The target was the bacterial protein excinuclease ABC subunit A.

Target sequence: MIRSFAQRDAELLFNDRPLRLFAAIERVIRRKLLLLHAAARLDDLRIPPGNRLEALRGDRAGQYSIRVNDQWRICFNRENGEAHDVEIVDYH

Starting nanobody, numbered sequentially along the chain: QLQLVESGGGLVQAGGSMRLSCAASGSEEAVYMGWHRQAPGKQRELVAAIVEGEPVYDDSVKGRFTISRDNTKNTVYLQMNSLKVEDTAVYYCARLIRSDPSPYYWGQGTQVTVSS

All structures and effects described here were computed, by predicting each complex and assessing its interface, and none was measured.

Round 1 made Y32W/L96F, which was expected to reduce affinity sharply. In the binder's CDR1, Trp32 lay against target Ala38 as tyrosine had. In CDR3, Phe96 kept leucine's contact with target His37 and also reached Leu34. The added contact did not explain the loss, although the larger rings may have fitted poorly against this helix. The starting design remained the reference.

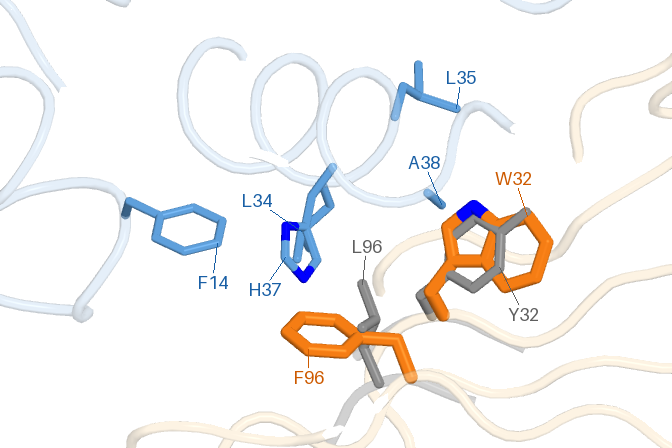
Y32W and L96F near target Leu34, His37 and Ala38, with old side chains in gray, new ones in orange and target residues in blue. The close-ups each come from a single predicted structure, whose polar contacts are dashed; some don't hold up in repeat predictions, and the text doesn't count them.

In round 2, V31Y/Y57I was predicted to reduce affinity. Binder Tyr31 rested on target Leu34 just as valine had, and position 57 in CDR2 only grazed target Ile47, whether it held tyrosine or isoleucine. The ring at 31 thus added bulk without finding a new partner, but the contacts gave no clear cause for the decline.

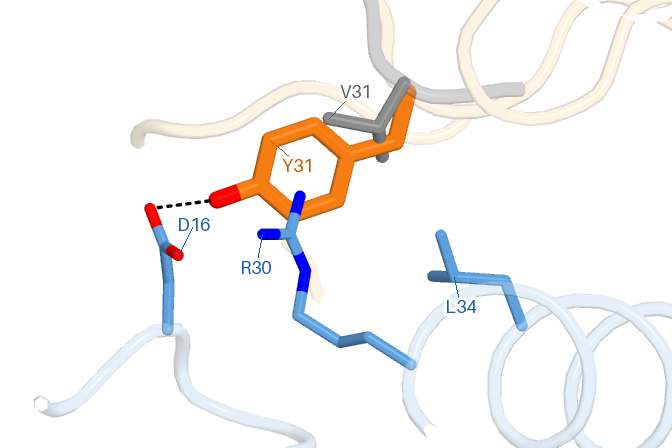
V31Y beside target Asp16, Arg30 and Leu34.

Round 3, E54K/V56I, left expected affinity about the same. Binder Glu54 had formed a salt bridge with target Arg31; lysine still touched that arginine but brought a like charge close to it. Binder Ile56 kept valine's contacts with target Ile47 and Pro48 and added Leu35. Either the salt bridge mattered little or the extra nonpolar contact offset its loss. The reference did not change.

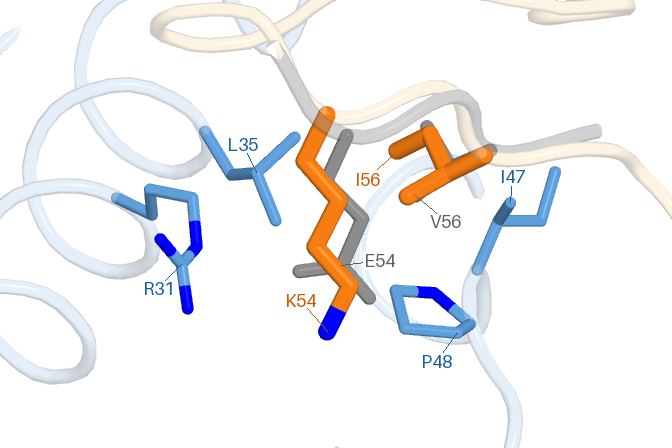
E54K and V56I with target Arg31, Leu35, Ile47 and Pro48.

With Y32L/V56I in round 4, a large reduction in affinity was expected. Binder Leu32 touched target Leu34 as well as Ala38, but Ile56 now met Leu35 in place of Ile47 and Pro48, and binder Tyr104 lost its hydrogen bond to the backbone of target Ala38. Since V56I had been tolerated in round 3, suspicion fell on removing the ring at 32, though neither mutation was tested alone.

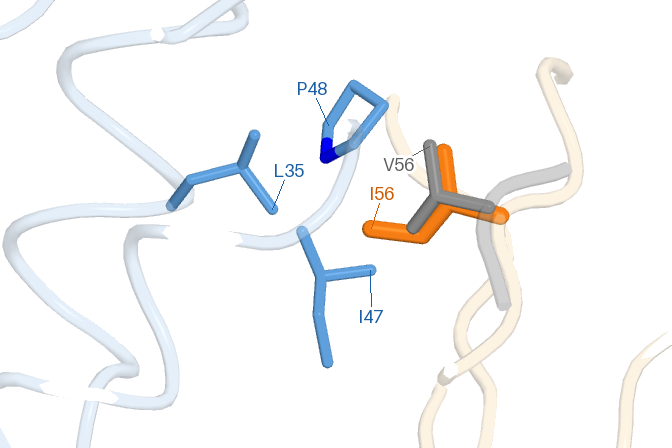
V56I among target Leu35, Ile47 and Pro48.

Round 5 combined V51I/R98Y and was predicted to reduce affinity greatly. In the reference, binder Val51 sat against Arg31, Leu34 and Leu35 of the target helix, while binder Arg98 formed a salt bridge with Asp16 in a target loop. The variant could not be placed reliably on the target, so the fate of those contacts was unknown.

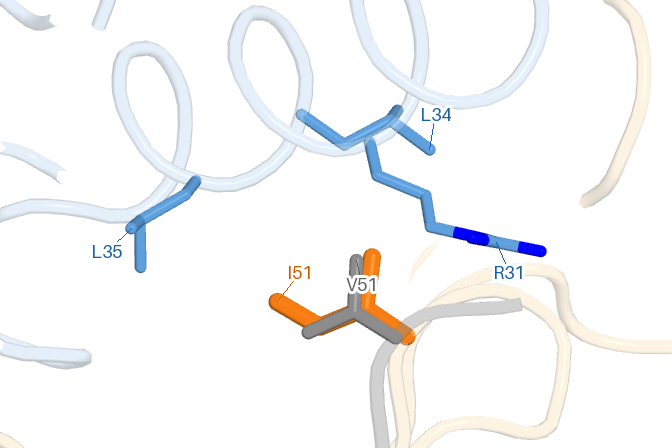
V51I with target Arg31, Leu34 and Leu35.

V31L/R98K, in round 6, was expected to reduce affinity. Both mutations preserved the original chemistry: binder Leu31 still made nonpolar contact with target Leu34, and binder Lys98 still paired with target Asp16. Differences in shape or reach may have mattered, but the contacts did not account for the result.

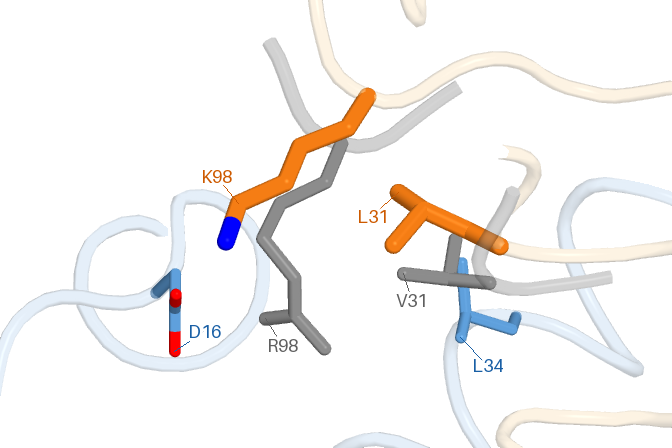
V31L and R98K with target Leu34 and Asp16.

Round 7 introduced V31T/Y32E, and predicted affinity fell steeply. No dependable binding arrangement emerged. Binder Val31 and Tyr32 had covered target Leu34 and Ala38, respectively, so one plausible cause was the carboxylate at 32, which would be costly to take out of water and press against a nonpolar patch.

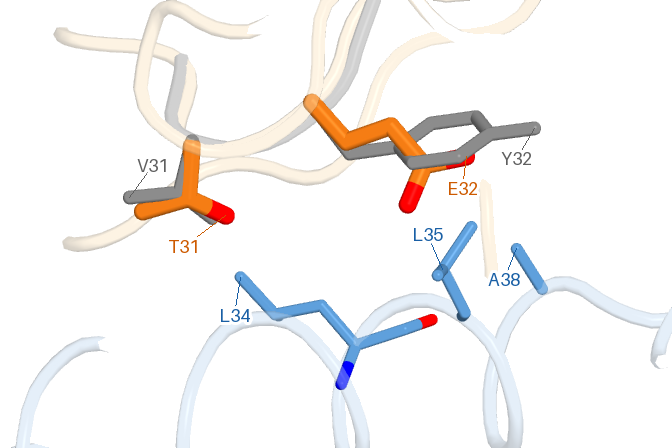
V31T and Y32E, laid onto the earlier design's pose, near target Leu34, Leu35 and Ala38.

For round 8, V51L/Y57R, the prediction was reduced affinity. Binder Leu51 retained valine's contact with target Arg31 but lost Leu34 and Leu35, while binder Arg57 stayed at the fringe of target Ile47, like the tyrosine before it. This suggested that compact valine fitted the helix surface better than leucine, even though both are hydrophobic.

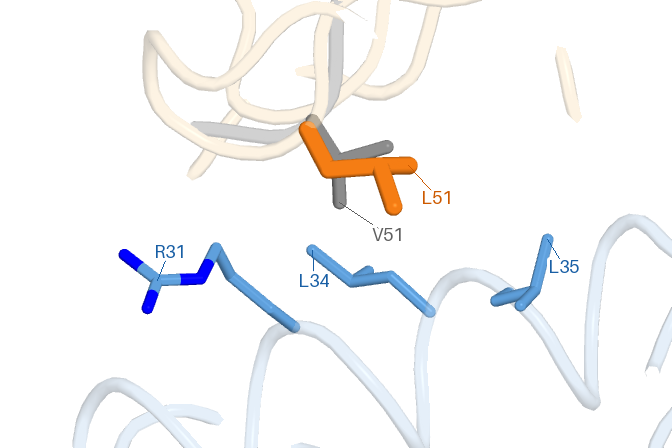
V51L beside target Arg31, Leu34 and Leu35.

Round 9 tried V51S/D58G, which was expected to reduce affinity severely. The model settled on no trustworthy complex. Serine offered less nonpolar surface than binder Val51 had presented to target Leu34 and Leu35, and glycine removed the side chain of binder Asp58, a neighbor of target Ile47. Either could have contributed. The starting design was still the reference.

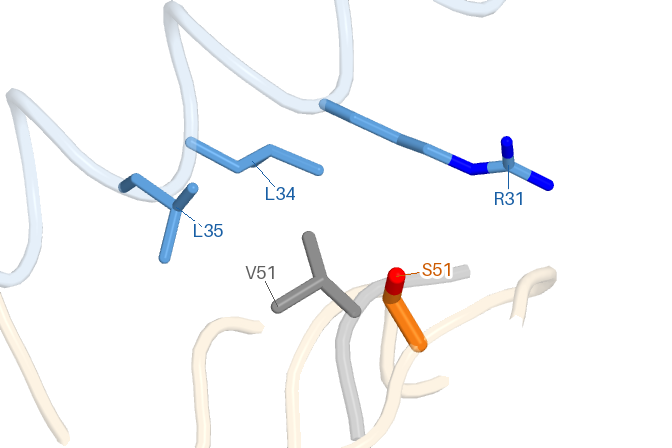
V51S, superimposed on the earlier design's pose, with target Arg31, Leu34 and Leu35.

In round 10, V31T/E52D was predicted to enhance affinity greatly. Binder Glu52 had leaned on target Arg30, Arg31 and Leu34, with a salt bridge to Arg30 and a backbone hydrogen bond to Arg31. The shorter Asp52 gave up that packing, kept the polar links, and added both a salt bridge and a backbone hydrogen bond to target Arg27. Binder Thr31 maintained valine's contact with target Leu34, and binder Pro101 gained one with target Phe14. Fuller engagement of the arginine-rich helix was a plausible explanation, but the mutations' effects could not be separated. This variant became the reference.

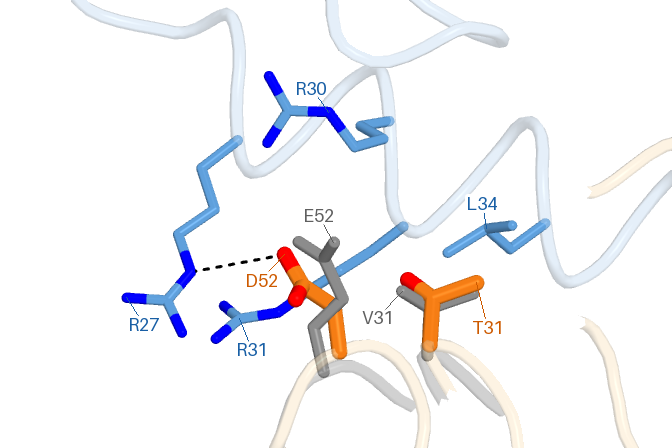
V31T and E52D with target Arg27, Arg30, Arg31 and Leu34.

Round 11 added L96I/Y104V and was expected to enhance affinity. Binder Ile96 reached target Leu34 as well as His37, which leucine had already touched. Binder Tyr104 had contacted target Met1 and Ala38 and hydrogen-bonded to the Ala38 backbone; valine lost that bond and settled against Met1 and His37. Meanwhile, His36 of the binder's framework came into contact with target Ala38. Better packing along the helix may have outweighed the lost bond. Both mutations were carried into the new reference.

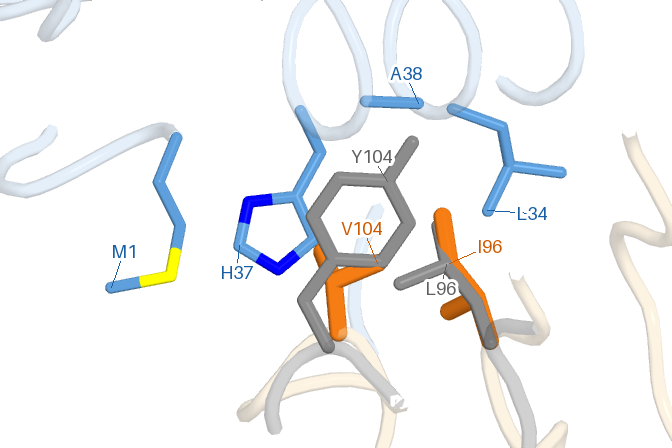
L96I and Y104V near target Met1, Leu34, His37 and Ala38.

R98Y/V104G, in round 12, brought a large predicted reduction in affinity. Binder Tyr98 touched target Asp16 but could not reproduce arginine's salt bridge. Binder Gly104, with no side chain, lost target Met1 and scarcely reached His37, and binder Pro101 parted from target Asn15. CDR3 had given up both a charge pair and packing, which probably explained the drop.

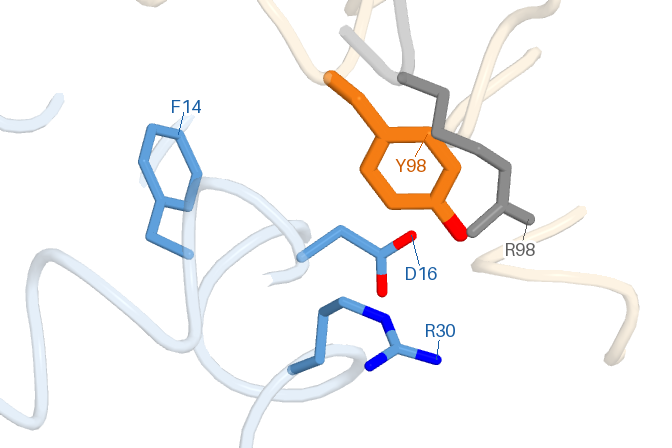
R98Y beside target Phe14, Asp16 and Arg30.

Round 13 made D52E/V56L, with no appreciable change expected in affinity. Binder Glu52 kept the salt bridge to target Arg30 and the backbone hydrogen bond to Arg27, trading aspartate's other polar links for packing against Arg31 and Leu34. Binder Leu56 held target Pro48 but lost Ile47, and binder Val51 lost a backbone hydrogen bond to target Arg31. That glutamate could return so quietly cautioned against crediting round 10 to Asp52 alone. The round 11 design stayed the reference.

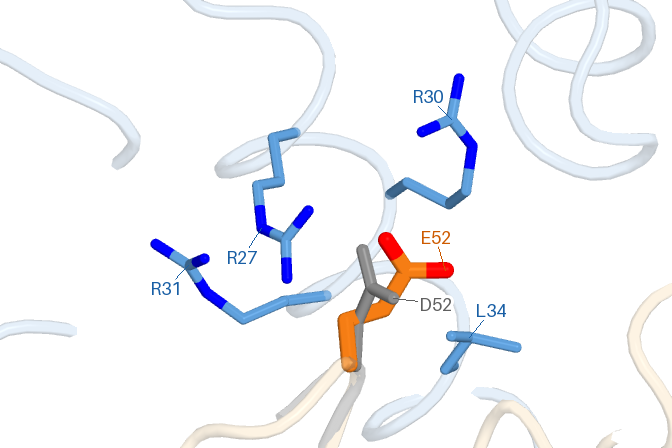
D52E among target Arg27, Arg30, Arg31 and Leu34.

In round 14, R98Y/V104H was expected to reduce affinity. Binder Tyr98 replaced the salt bridge to target Asp16 with a hydrogen bond and lay against Asp16 and Arg30. Binder His104 kept valine's partners and hydrogen-bonded to target His37, including its backbone, while binder His36 lost target Ala38. The new hydrogen bonds apparently did not repay these losses. The decline was milder than in round 12, which differed only at 104, so histidine served better there than glycine.

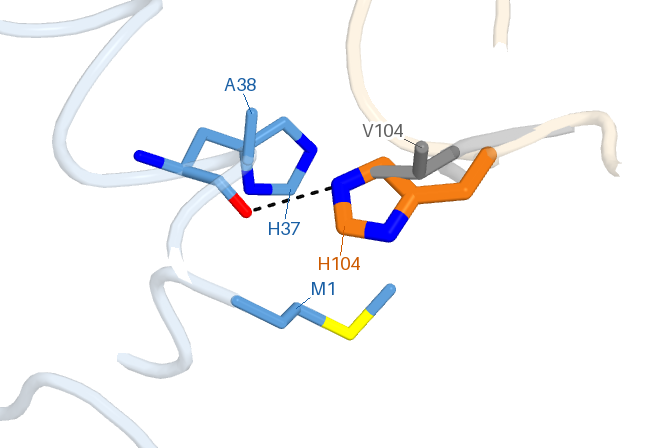
V104H with target Met1, His37 and Ala38.

After E54Q/R98K in round 15, predicted affinity was essentially unchanged. Binder Gln54 stayed against target Arg31 without a salt bridge, again suggesting that this charge pair was dispensable. Binder Lys98 preserved the bridge to target Asp16 and avoided arginine's close approach to the like-charged target Arg30. Either positive residue seemed workable in this setting, but the mutations were not retained.

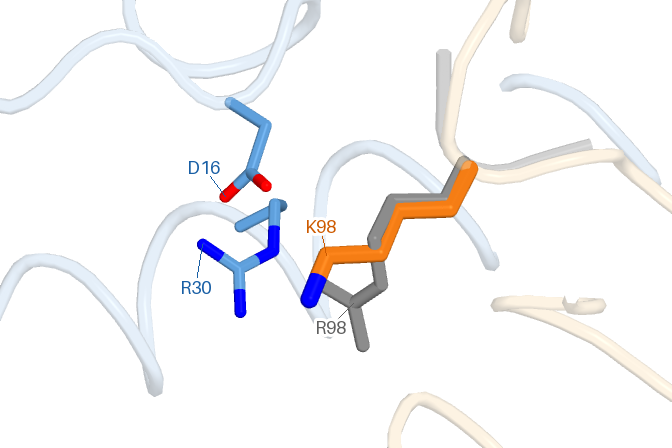
R98K near target Asp16 and Arg30.

Round 16, T31I/V56H, was expected to leave affinity about level. Binder Ile31 exchanged threonine's hydrogen bond to target Arg30 for packing against it, and still touched Leu34. Binder His56 kept target Pro48 but not Ile47, and binder Val104 lost target Met1. Both mutated positions appeared to allow some variety, unless opposing effects had cancelled. The reference stood.

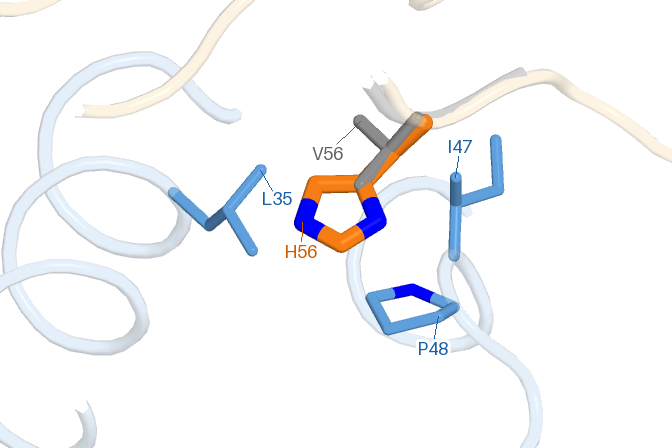
V56H beside target Leu35, Ile47 and Pro48.

Round 17 introduced R98D/P103L, predicted to reduce affinity sharply. Binder Asp98 formed a salt bridge with target Arg30 but placed a negative charge next to Asp16, arginine's former partner. Binder position 103 only brushed target His37 before and after. Binder Val51 also lost its backbone hydrogen bond to target Arg31, and Val104 its contact with target Met1. Charge repulsion was a likely cause, although removing proline could also have altered the loop.

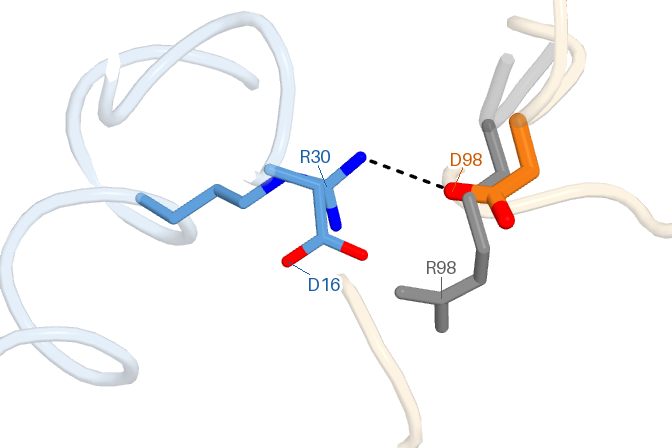
R98D with target Asp16 and Arg30.

With Y32F/I96L in round 18, affinity was expected to fall. Binder Phe32 still met target Ala38 without tyrosine's hydroxyl, while Leu96 kept target His37 but lost Leu34. Elsewhere, binder His36 and Pro101 lost target Ala38 and Asn15, respectively, and binder Asp52 lost its salt bridge to target Arg30. Even conservative mutations thus seemed able to disturb contacts beyond their own sites.

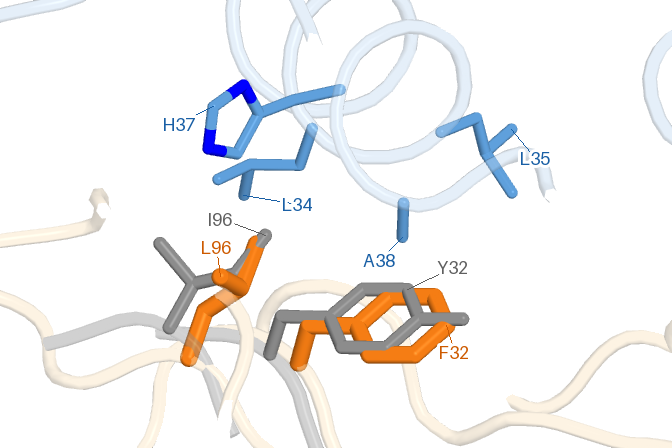
Y32F and I96L near target Leu34, Leu35, His37 and Ala38.

Round 19 tried T31E/Y32V and was expected to reduce affinity greatly. Binder Glu31 formed a salt bridge with target Arg30 in place of threonine's hydrogen bond, but binder Asp52 lost its own bridge to that arginine, perhaps through competition. Binder Val32 touched target Leu34 instead of Ala38. Binder His36 also lost Ala38, and Val51 its backbone hydrogen bond to target Arg31. New contacts from binder Arg44 to target Ala40 and from Ile96 to target Ala38 evidently did not compensate.

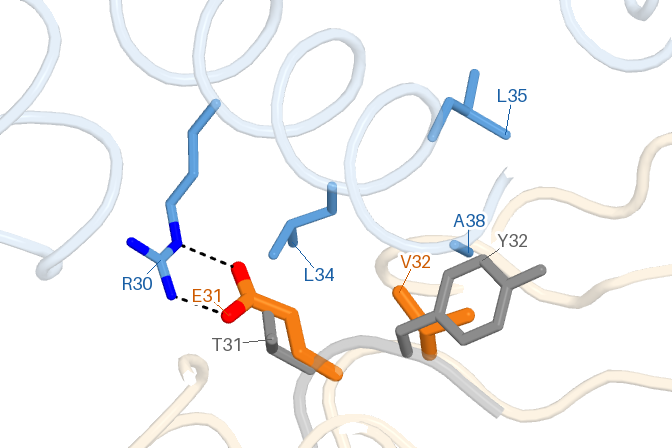
T31E and Y32V with target Arg30, Leu34, Leu35 and Ala38.

The best design overall was the reference from round 11, carrying V31T/E52D/L96I/Y104V, which together were expected to enhance affinity greatly over the start.

Final sequence: QLQLVESGGGLVQAGGSMRLSCAASGSEEATYMGWHRQAPGKQRELVAAIVDGEPVYDDSVKGRFTISRDNTKNTVYLQMNSLKVEDTAVYYCARIIRSDPSPVYWGQGTQVTVSS

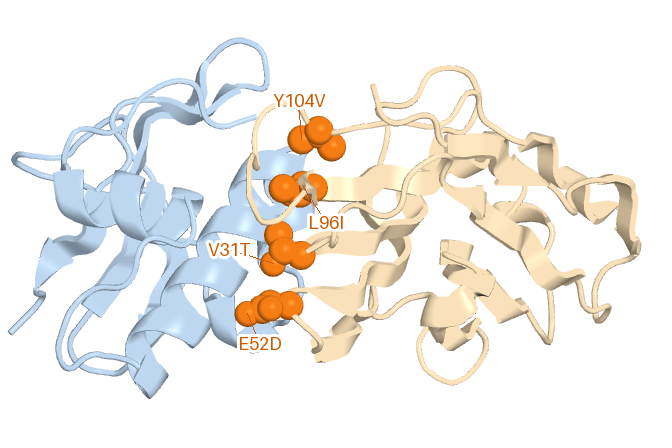
The whole final complex, with the target in pale blue, the binder in pale orange and side chains that differ from the start as orange spheres.

Taken together, the predictions favored a binder that covered the target's helical surface at Leu34, Leu35, His37 and Ala38 and matched the charges around it. The preferred cover was tyrosine at binder position 32, compact valine at 51, and the branched pair Ile96 and Val104. The preferred charges were an acidic residue at 52, facing target Arg27 and Arg30, and a positive one at 98, facing target Asp16. Threonine at binder position 31 suited the boundary, touching target Leu34 while hydrogen-bonding to Arg30. Binder framework residues Gln43, Glu45 and Leu46 held the target patch formed by Arg41, Asp44 and Ile47, but were never varied. Binder positions 54 and 56 appeared more forgiving.

Because mutations came in pairs, these preferences remained inferences. Still, every variant that replaced binder Tyr32 or Val51, or removed the positive charge at 98, was predicted to bind less well, and glycine at 104 fared worse than histidine. The predictions favored avoiding those changes, even where they offered new contacts in exchange.